# Reading a nanobody interface through its substitutions

The target is a DUF2249 domain-containing protein from Xanthomonadaceae: MRIRLDLRHLPPPEPMERILDALSTLAPGQWLDASTPMRPLPLWSLLGRDGFAWRLLEDAPGHARMAIWQRGDAAASVSVEASAPP

The starting binder is a nanobody (VHH): EVQLLESGGGLVQPGGSLRLSCAASGRTSGLASMGWFRQAPGKGREFVATIYRVLGVTYYGDSVKGRFTISRDNSKNTAYLQMNSLRAEDTAVYYCAAAEPSSGPVSRPSAYAYWGQGTQVTVSS

Computed backbone of the complex, before any changes:
């Protein structure tokens, strides 16, 4: 089950804050589909540490789009693969 | 239905340290972040620090960066504010605050639905 966030219009640090809010309520089988104006590199290092998986879906000037889900959540992982670009 | 209980305030000399605690009880599973604001006489509430439950990400007000450290014990639903290198300008009532997800920028008091009663911190020779 995809939770879609488009955060490209927000100034720093608000895109990060909104992602953290969404992750705080992420349920089994859900994944976050987030668009931000820039790659959130500090976030990725923290995600790996704390049991989240992620995948970059799009990466263009002004648009980083990523999937984030709980590591080991097979339902979420399958849903991400079904929705990811080839 | 969240209650916040602060402790650790007091009188300290300049250059000293204090550690504030804020214990949350009630429906705490819905909280995204916990933090502190402070209010000196004649001033509005100033953002001090906040910590997110998820990933432990921290944010600090510019006036306290490098001197204050916020931390969280998730098993106790308790946030801590370690205040080092205290100055007279840090004298204020410190309020613990807690926010639900998507309530606004963490530096804004309006993002926080739950507030403690405040604890006085006085930095004086």
């Amino acid at each position: 089950m995809r939770i879609r966030l488009d955060l490209r219009h927000l100034p720093p640090p608000e895109p990060m804050e909104r992602i953290l809010d969404a992750l705080s309520t992420l349920a089994p089988g859900q994944w976050l589909d987030a668009s931000t104006p820039m790659r959130p590199l500090p976030l990725w290092s923290l995600l790996g540490r704390d049991g989240f998986a992620w995948r970059l879906l799009e990466d263009a000037p002004g648009h980083a789009r990523m999937a984030i889900w709980q590591r080991g959540d097979a339902a979420a992982s399958v849903s991400v693969e079904a929705s990811a670009p080839p | 239905e969240v209650q916040l209980l602060e402790s650790g305030g007091g009188l300290v000399q300049p250059g000293g340290s204090l550690r504030l605690s804020c214990a949350a009880s009630g429906r705490t599973s819905g909280l995204a972040s916990m933090g502190w604001f402070r209010q000196a006489p004649g001033k509005g509430r100033e953002f001090v620090a906040t910590i997110y439950r998820v990933l432990g990400v921290t944010y600090y007000g510019d006036s306290v960066k490098g001197r204050f450290t916020i931390s969280r014990d998730n098993s106790k639903n308790t946030a801590y504010l370690q205040m080092n290198s205290l100055r007279a300008e840090d004298t204020a009532v410190y309020y613990c605050a807690a926010a639900e997800p998507s309530s606004g920028p963490v530096s804004r008091p309006s993002a926080y639905a739950y507030w403690g009663q405040g604890t006085q911190v006085t930095v004086s020779s």

The site is mostly helical. On the target, M16, L20, L23, L43, L46, L47 and the strand residue F52 offer hydrophobic surface, as does P13 in a loop. Its E14, E17, D21 and D50 are acidic, R18 is basic, and S24 and T25 are polar. The nanobody approaches with its CDR2 and CDR3 loops.

Residues are numbered sequentially along each chain, without an antibody scheme. Every substitution is in the binder, and each mutant is compared with the parent sequence, the best design so far. All structures and outcomes here are computed predictions, untested by experiment.

## V54N, L55Y and S102D

Binder V54 rests on target L23, S24 and F52, while binder L55 lies against target L20, L46, L47, D50 and F52. In CDR3, S102 makes a backbone hydrogen bond to target D21. What happens when they become asparagine, tyrosine and aspartate?

Predicted affinity decreases sharply, and no reliable pose emerges. A polar amide on hydrophobic surface, a bulky ring or an acid beside target D21 could each be responsible.

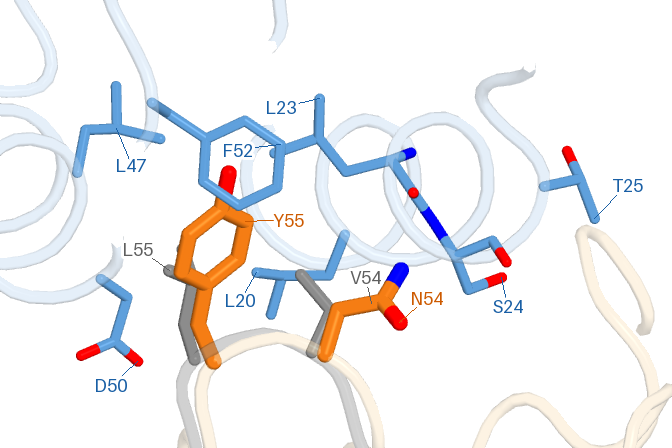
L55Y and V54N, overlaid on the parent's pose near target L20, L23 and F52, with old side chains gray, new ones orange and target residues blue. These views use one predicted model apiece and draw its polar contacts as dashes; the text counts only contacts that most of the models share.

## Y52F and Y59F

Binder Y52 touches target E17 and L20 and hydrogen-bonds to the E17 backbone. Binder Y59 lies on target P13 and E17. What does removing both hydroxyls do?

The mutant comes out ahead in the prediction and becomes the parent sequence. Binder F52 keeps the packing without the hydrogen bond, and F59 adds target M16 and L20. The less polar rings probably settle better on this partly hydrophobic helix, though the two substitutions share the credit.

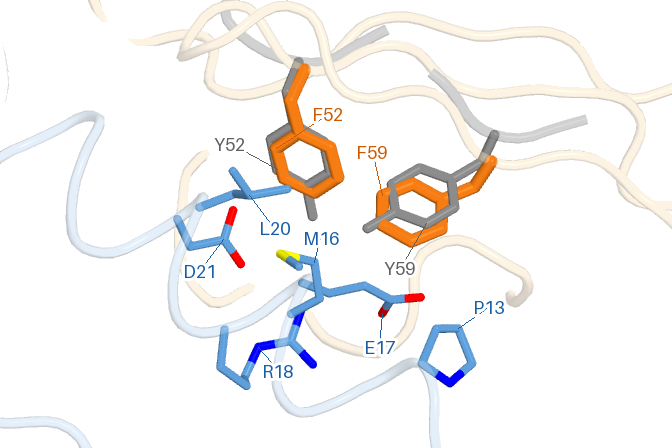
Y59F and Y52F with target P13, M16, E17 and L20.

## F59Y, P101H and S102K

Binder F59 covers target P13, M16, E17 and L20. In CDR3, P101 sits on target D21 and T25, and S102 bonds to D21. How do tyrosine, histidine and lysine compare?

The predicted effect is strongly negative. Y59 lets go of target M16 and L20, H101 trades packing for a hydrogen bond to D21, and K102 keeps the backbone bond. Binder G104 loses its bond to target R18. One new polar contact apparently cannot repay these losses.

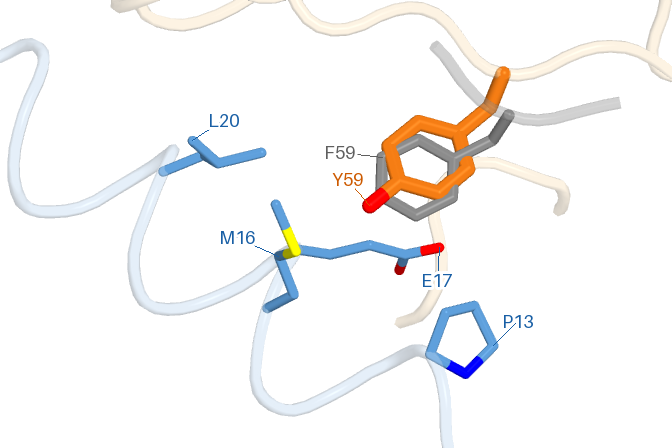
F59Y with target P13, M16, E17 and L20.

## L55A and S103K

Binder L55 spans target L20, L46, L47, D50 and F52, whereas S103 only grazes target D21. What follows from shortening the first and giving the second a positive charge?

By the model, this mutant is far less likely to bind. The pose moves, A55 touches target L46 and makes a backbone bond to D50, and K103 finds no lasting partner. Lysine might disturb CDR3 near target R18, but this pair cannot separate that from the change in packing.

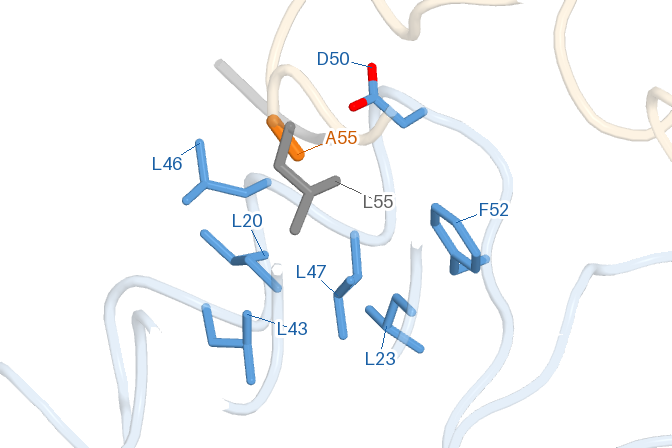
L55A with target L20, L46, L47, D50 and F52.

## F52L, P101L and S102D

Binder F52 lies on target E17 and L20, P101 on target D21 and T25, and S102 bonds to D21. How does the interface respond to two leucines and an aspartate?

It comes out far behind in the prediction, with no dependable placement. Losing a flat ring, loosening the loop at its proline and putting like charges together are all plausible costs.

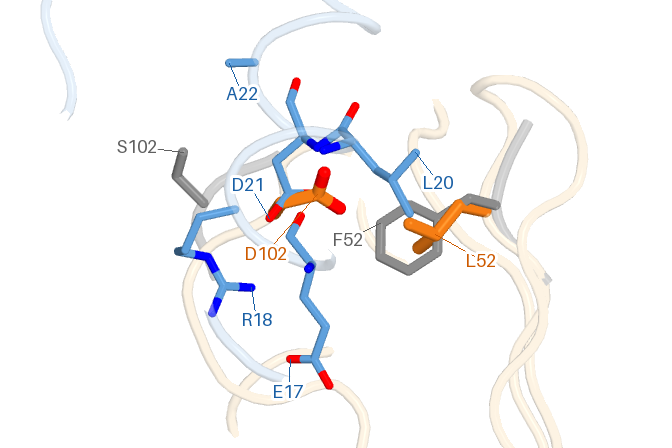
F52L and S102D, overlaid on the parent's pose near target E17, L20 and D21.

## R53K, L55A and F59L

Binder R53 hydrogen-bonds to the backbone of target S24. Binder L55 covers the patch around target L46 and L47, and F59 contacts target P13, M16, E17 and L20. What if all three get smaller?

Predicted affinity increases, and all three substitutions pass into the parent sequence. K53 only brushes target S24 and D50. A55 touches target L46 and D50, with a backbone bond to D50, and L59 retains P13, M16 and E17. Binder V54 gains target L20 and V57 gains M16, although P101 loses T25.

Smaller side chains may let CDR2 seat differently, bringing its valines into play. L55A is evidently tolerated here, so its earlier showing may reflect S103K or the different neighbors.

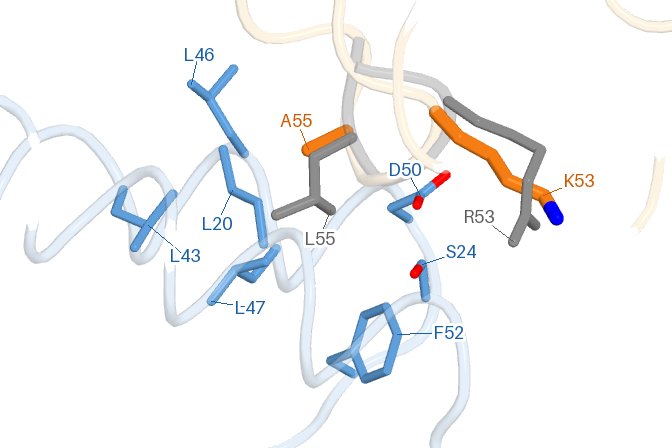
L55A and R53K with target S24, L46, L47 and D50.

## F52N, P101G and S102K

Binder F52 rests on target E17 and L20, while P101 and S102 both meet target D21. What do an amide, a glycine and a lysine make of these positions?

The mutant is far inferior by the score, and the model cannot place it with confidence. Asparagine offers target L20 little hydrophobic surface, and glycine may leave CDR3 too flexible.

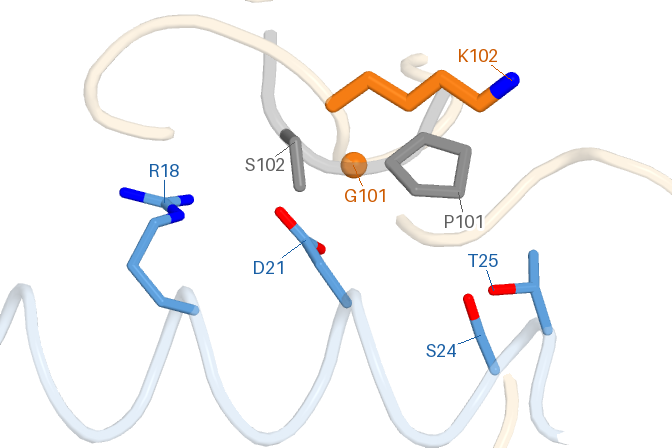
S102K and P101G, overlaid on the parent's pose near target R18, D21 and T25.

## F52K, V54I and L59H

Binder F52 touches target E17 and L20, V54 touches target L20, L23, S24 and F52, and L59 touches target P13, M16 and E17. How do lysine, isoleucine and histidine fare along this partly acidic helix?

Predicted affinity falls steeply. K52 does form salt bridges with target E17 and D21, I54 keeps the valine's partners, and binder K53 and P101 gain contacts. But H59 exchanges its packing for a hydrogen bond to E17, binder V57 leaves target M16, and S102 and G104 lose their backbone bonds. Charged groups are costly to strip of water, so the salt bridges may return too little.

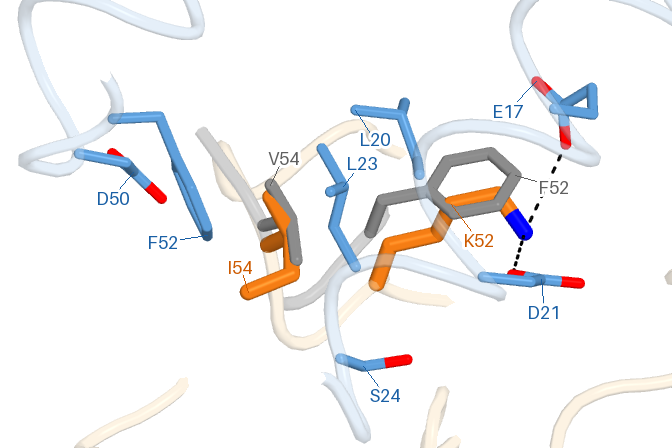
V54I and F52K with target E17, L20, D21 and L23.

## V54G and P105K

Binder V54 nestles against target L20, L23, S24 and F52, and P105 leans on target E14. What comes of deleting one side chain and offering that glutamate a lysine?

The prediction puts this mutant well behind, without a trustworthy pose. Glycine would leave hydrophobic surface uncovered, and the proline may help shape CDR3.

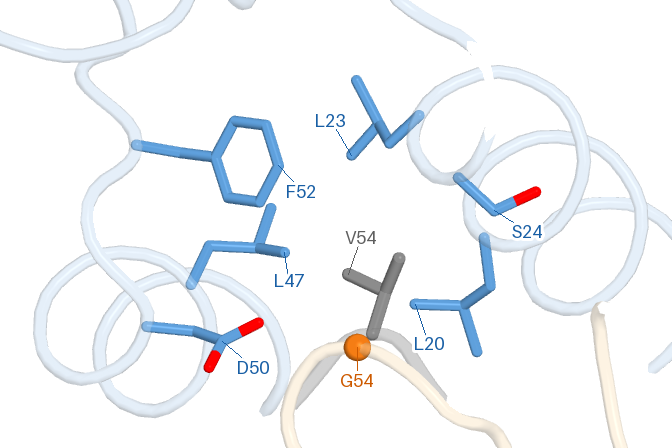
V54G, overlaid on the parent's pose near target L20, L23, S24 and F52.

## V54H and S102R

Binder V54 occupies that same patch around target L23, and S102 holds target D21 through a backbone bond. What about larger side chains at both?

The predicted effect is large and negative, and no convincing complex forms. Histidine may be too bulky and polar for the valine's place. Arginine could pair with target D21 in principle, but target R18 is also close.

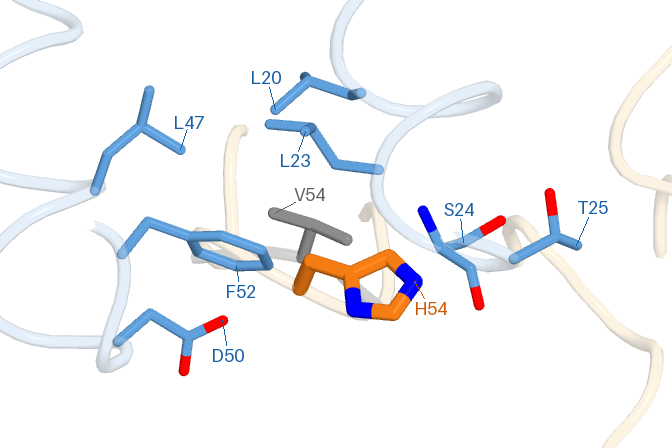
V54H, overlaid on the parent's pose near target L20, L23, S24 and F52.

## G104D and V106T

Binder G104 makes a backbone bond to target R18. Binder V106 touches target E17 and bonds to it through the backbone. What happens as both become more polar?

This mutant is superior by the score and takes over as the parent sequence. T106 keeps both interactions and adds another hydrogen bond to E17. D104 has no persistent partner, and binder L59 loses target M16. Threonine, shaped like valine but carrying a hydroxyl, is the likelier contributor, although neither substitution is tried alone.

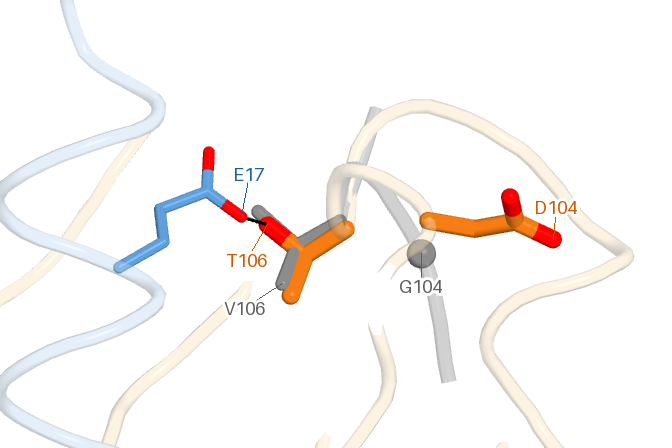
V106T and G104D with target E17.

## L59E and T106N

Binder L59 lies on target P13 and E17, and T106 both touches and hydrogen-bonds to E17. How are glutamate and asparagine received here?

Binding becomes much less likely by the model, which settles on no clear pose. E59 would probably repel target E17, while asparagine can donate hydrogen bonds but lacks threonine's compact, branched shape.

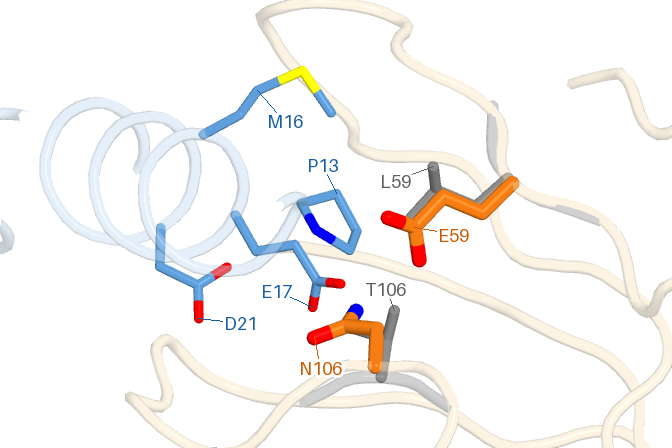
L59E and T106N, overlaid on the parent's pose near target P13, M16 and E17.

## A55L and T106I

Binder A55 touches target L46 and makes a backbone bond to D50, and T106 grips target E17. Which way does adding hydrophobic bulk to both move the prediction?

Predicted affinity decreases greatly. L55 recovers its broad contact with target L20, L46, L47, D50 and F52, but binder V54 loses L20. I106 keeps the packing and backbone bond at E17 and forfeits the extra hydrogen bond. That loss, or crowding in CDR2, may outweigh the added surface.

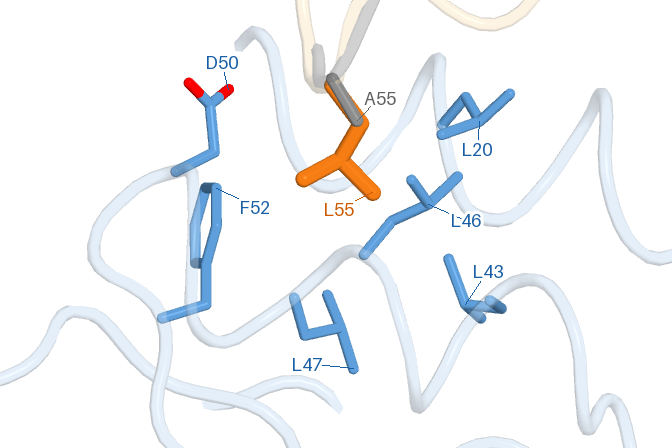
A55L with target L20, L46, L47, D50 and F52.

## F52Y, S103K and T106V

Binder F52 covers target E17 and L20, S103 skims target R18, and T106 bonds to E17. What results from restoring the original tyrosine and valine while adding a lysine?

The mutant comes out behind in the prediction. Y52 packs as before without regaining its hydrogen bond, K103 hardly meets R18, and V106 keeps only the backbone bond. Binder L59 loses target P13. New backbone bonds from binder S102 and D104 to target R18, and a K53 contact with target S24, seem not to compensate for the looser hold on E17.

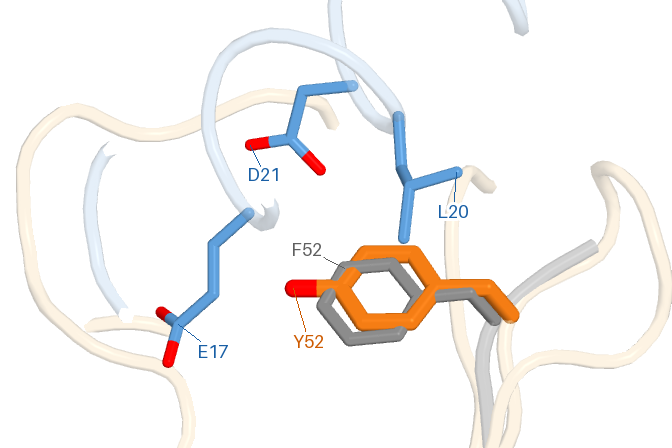
F52Y with target E17, L20 and D21.

## S33L, F52Y and T106I

Binder S33, in CDR1, has no regular contact with the target. F52 rests on target E17 and L20, and T106 bonds to E17. What do three larger side chains do?

The predicted effect is heavily negative, and the pose is uncertain. Isoleucine lacks the hydroxyl for target E17, and L33 might crowd the binder's own loops, but neither idea can be checked here.

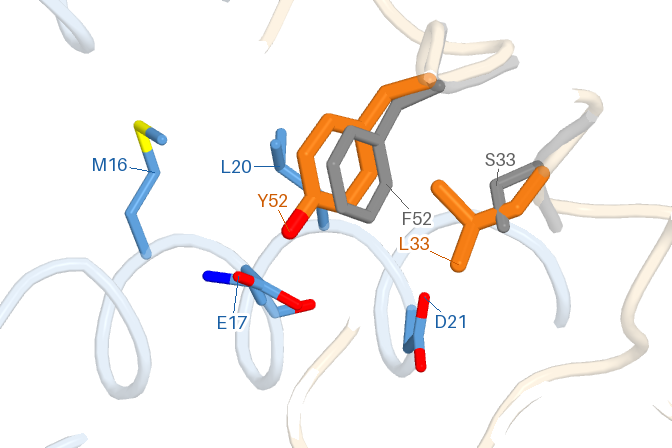
F52Y and S33L, overlaid on the parent's pose near target M16, E17, L20 and D21.

## L59Y and S107T

Binder L59 touches target P13 and E17, while S107 makes no consistent contact. How does the original tyrosine perform alongside a conservative change in CDR3?

By the score, it is much inferior. Y59 has the same partners as leucine, and T107 stays clear of the target. Binder V54 loses target F52 and V57 loses M16, while S102 and D104 gain backbone bonds to target R18. Tyrosine may displace CDR2, though these changes only partly explain so large a drop.

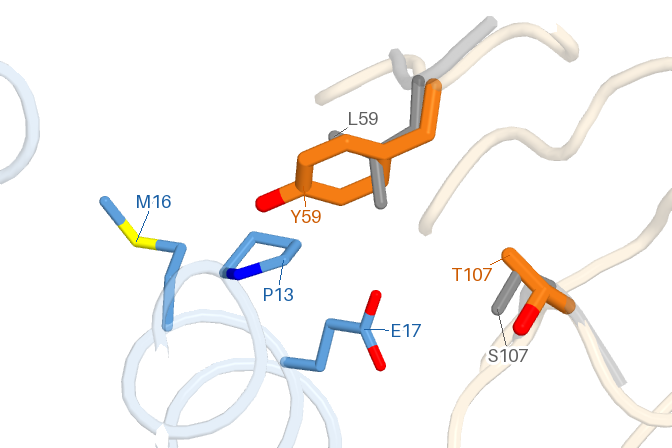
L59Y and S107T with target P13, M16 and E17.

## S102R and S103D

Binder S102 bonds through the backbone to target D21, and S103 lightly touches target R18. What if each takes the charge opposite to its partner's?

Predicted affinity decreases. D103 packs against R18 and forms a salt bridge, but R102 loses the backbone bond and only grazes R18 and D21. The new ion pair is probably worth less than the close fit it replaces.

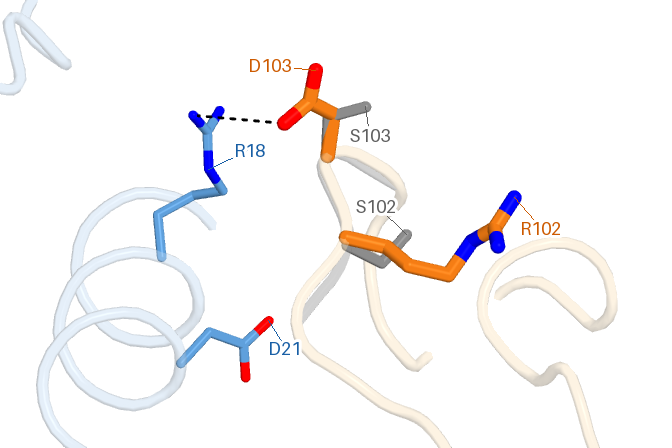
S102R and S103D with target R18 and D21.

## F52I and P105K

Binder F52 lies across target E17 and L20, and P105 meets target E14. What is the effect of a branched hydrophobe in the first place and lysine in the second?

The mutant is far less likely to bind, by the model, and has no well-defined pose. Position 52 may need a flat ring, but P105K also appears in an earlier mutant without a pose and could account for the loss.

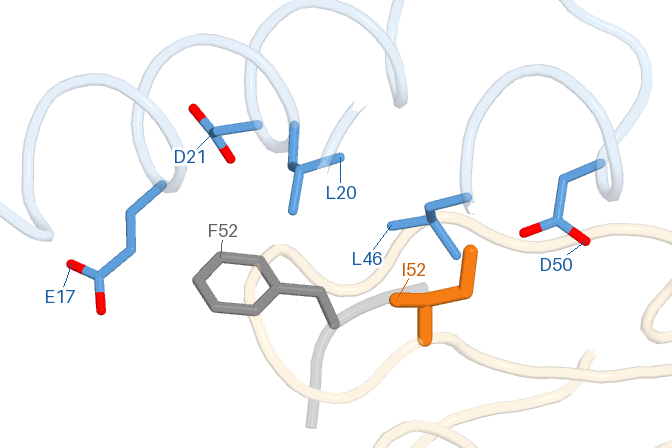
F52I, overlaid on the parent's pose near target E17, L20 and D21.

## The resulting design

The best design overall carries Y52F, R53K, L55A, Y59L, G104D and V106T: EVQLLESGGGLVQPGGSLRLSCAASGRTSGLASMGWFRQAPGKGREFVATIFKVAGVTLYGDSVKGRFTISRDNSKNTAYLQMNSLRAEDTAVYYCAAAEPSSDPTSRPSAYAYWGQGTQVTVSS

It comes out far ahead of the start in the prediction, and its interface is modelled with confidence.

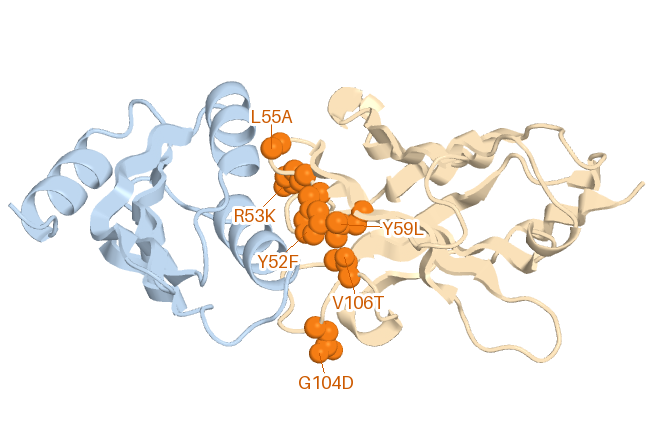
The whole final complex, with the target pale blue, the binder pale orange and side chains that differ from the start as orange spheres.

## What this target wants

The predictions favor a compact, hydrophobic CDR2. Binder F52 lays a ring on target E17 and L20, V54 fits against target L20, L23, S24 and F52, and V57 covers target M16 and L20. A small A55 suffices beside target L46 and D50, and position 59 does best with leucine or phenylalanine over target P13 and E17.

In CDR3 they favor retained prolines and small polar residues. Binder P101 rests on target D21 and T25, and P105 on target E14. S102 makes a backbone bond to target D21, which A32 of CDR1 also touches, and T106 combines packing with hydrogen bonds to target E17.

The predictions disfavor polar replacements at binder positions 52, 54 and 59, charges at 102 and 103, and loss of either proline or of T106. Because the substitutions come in groups, these preferences are inferences. Across them, a snug fit appears to matter more than matching the target's charges.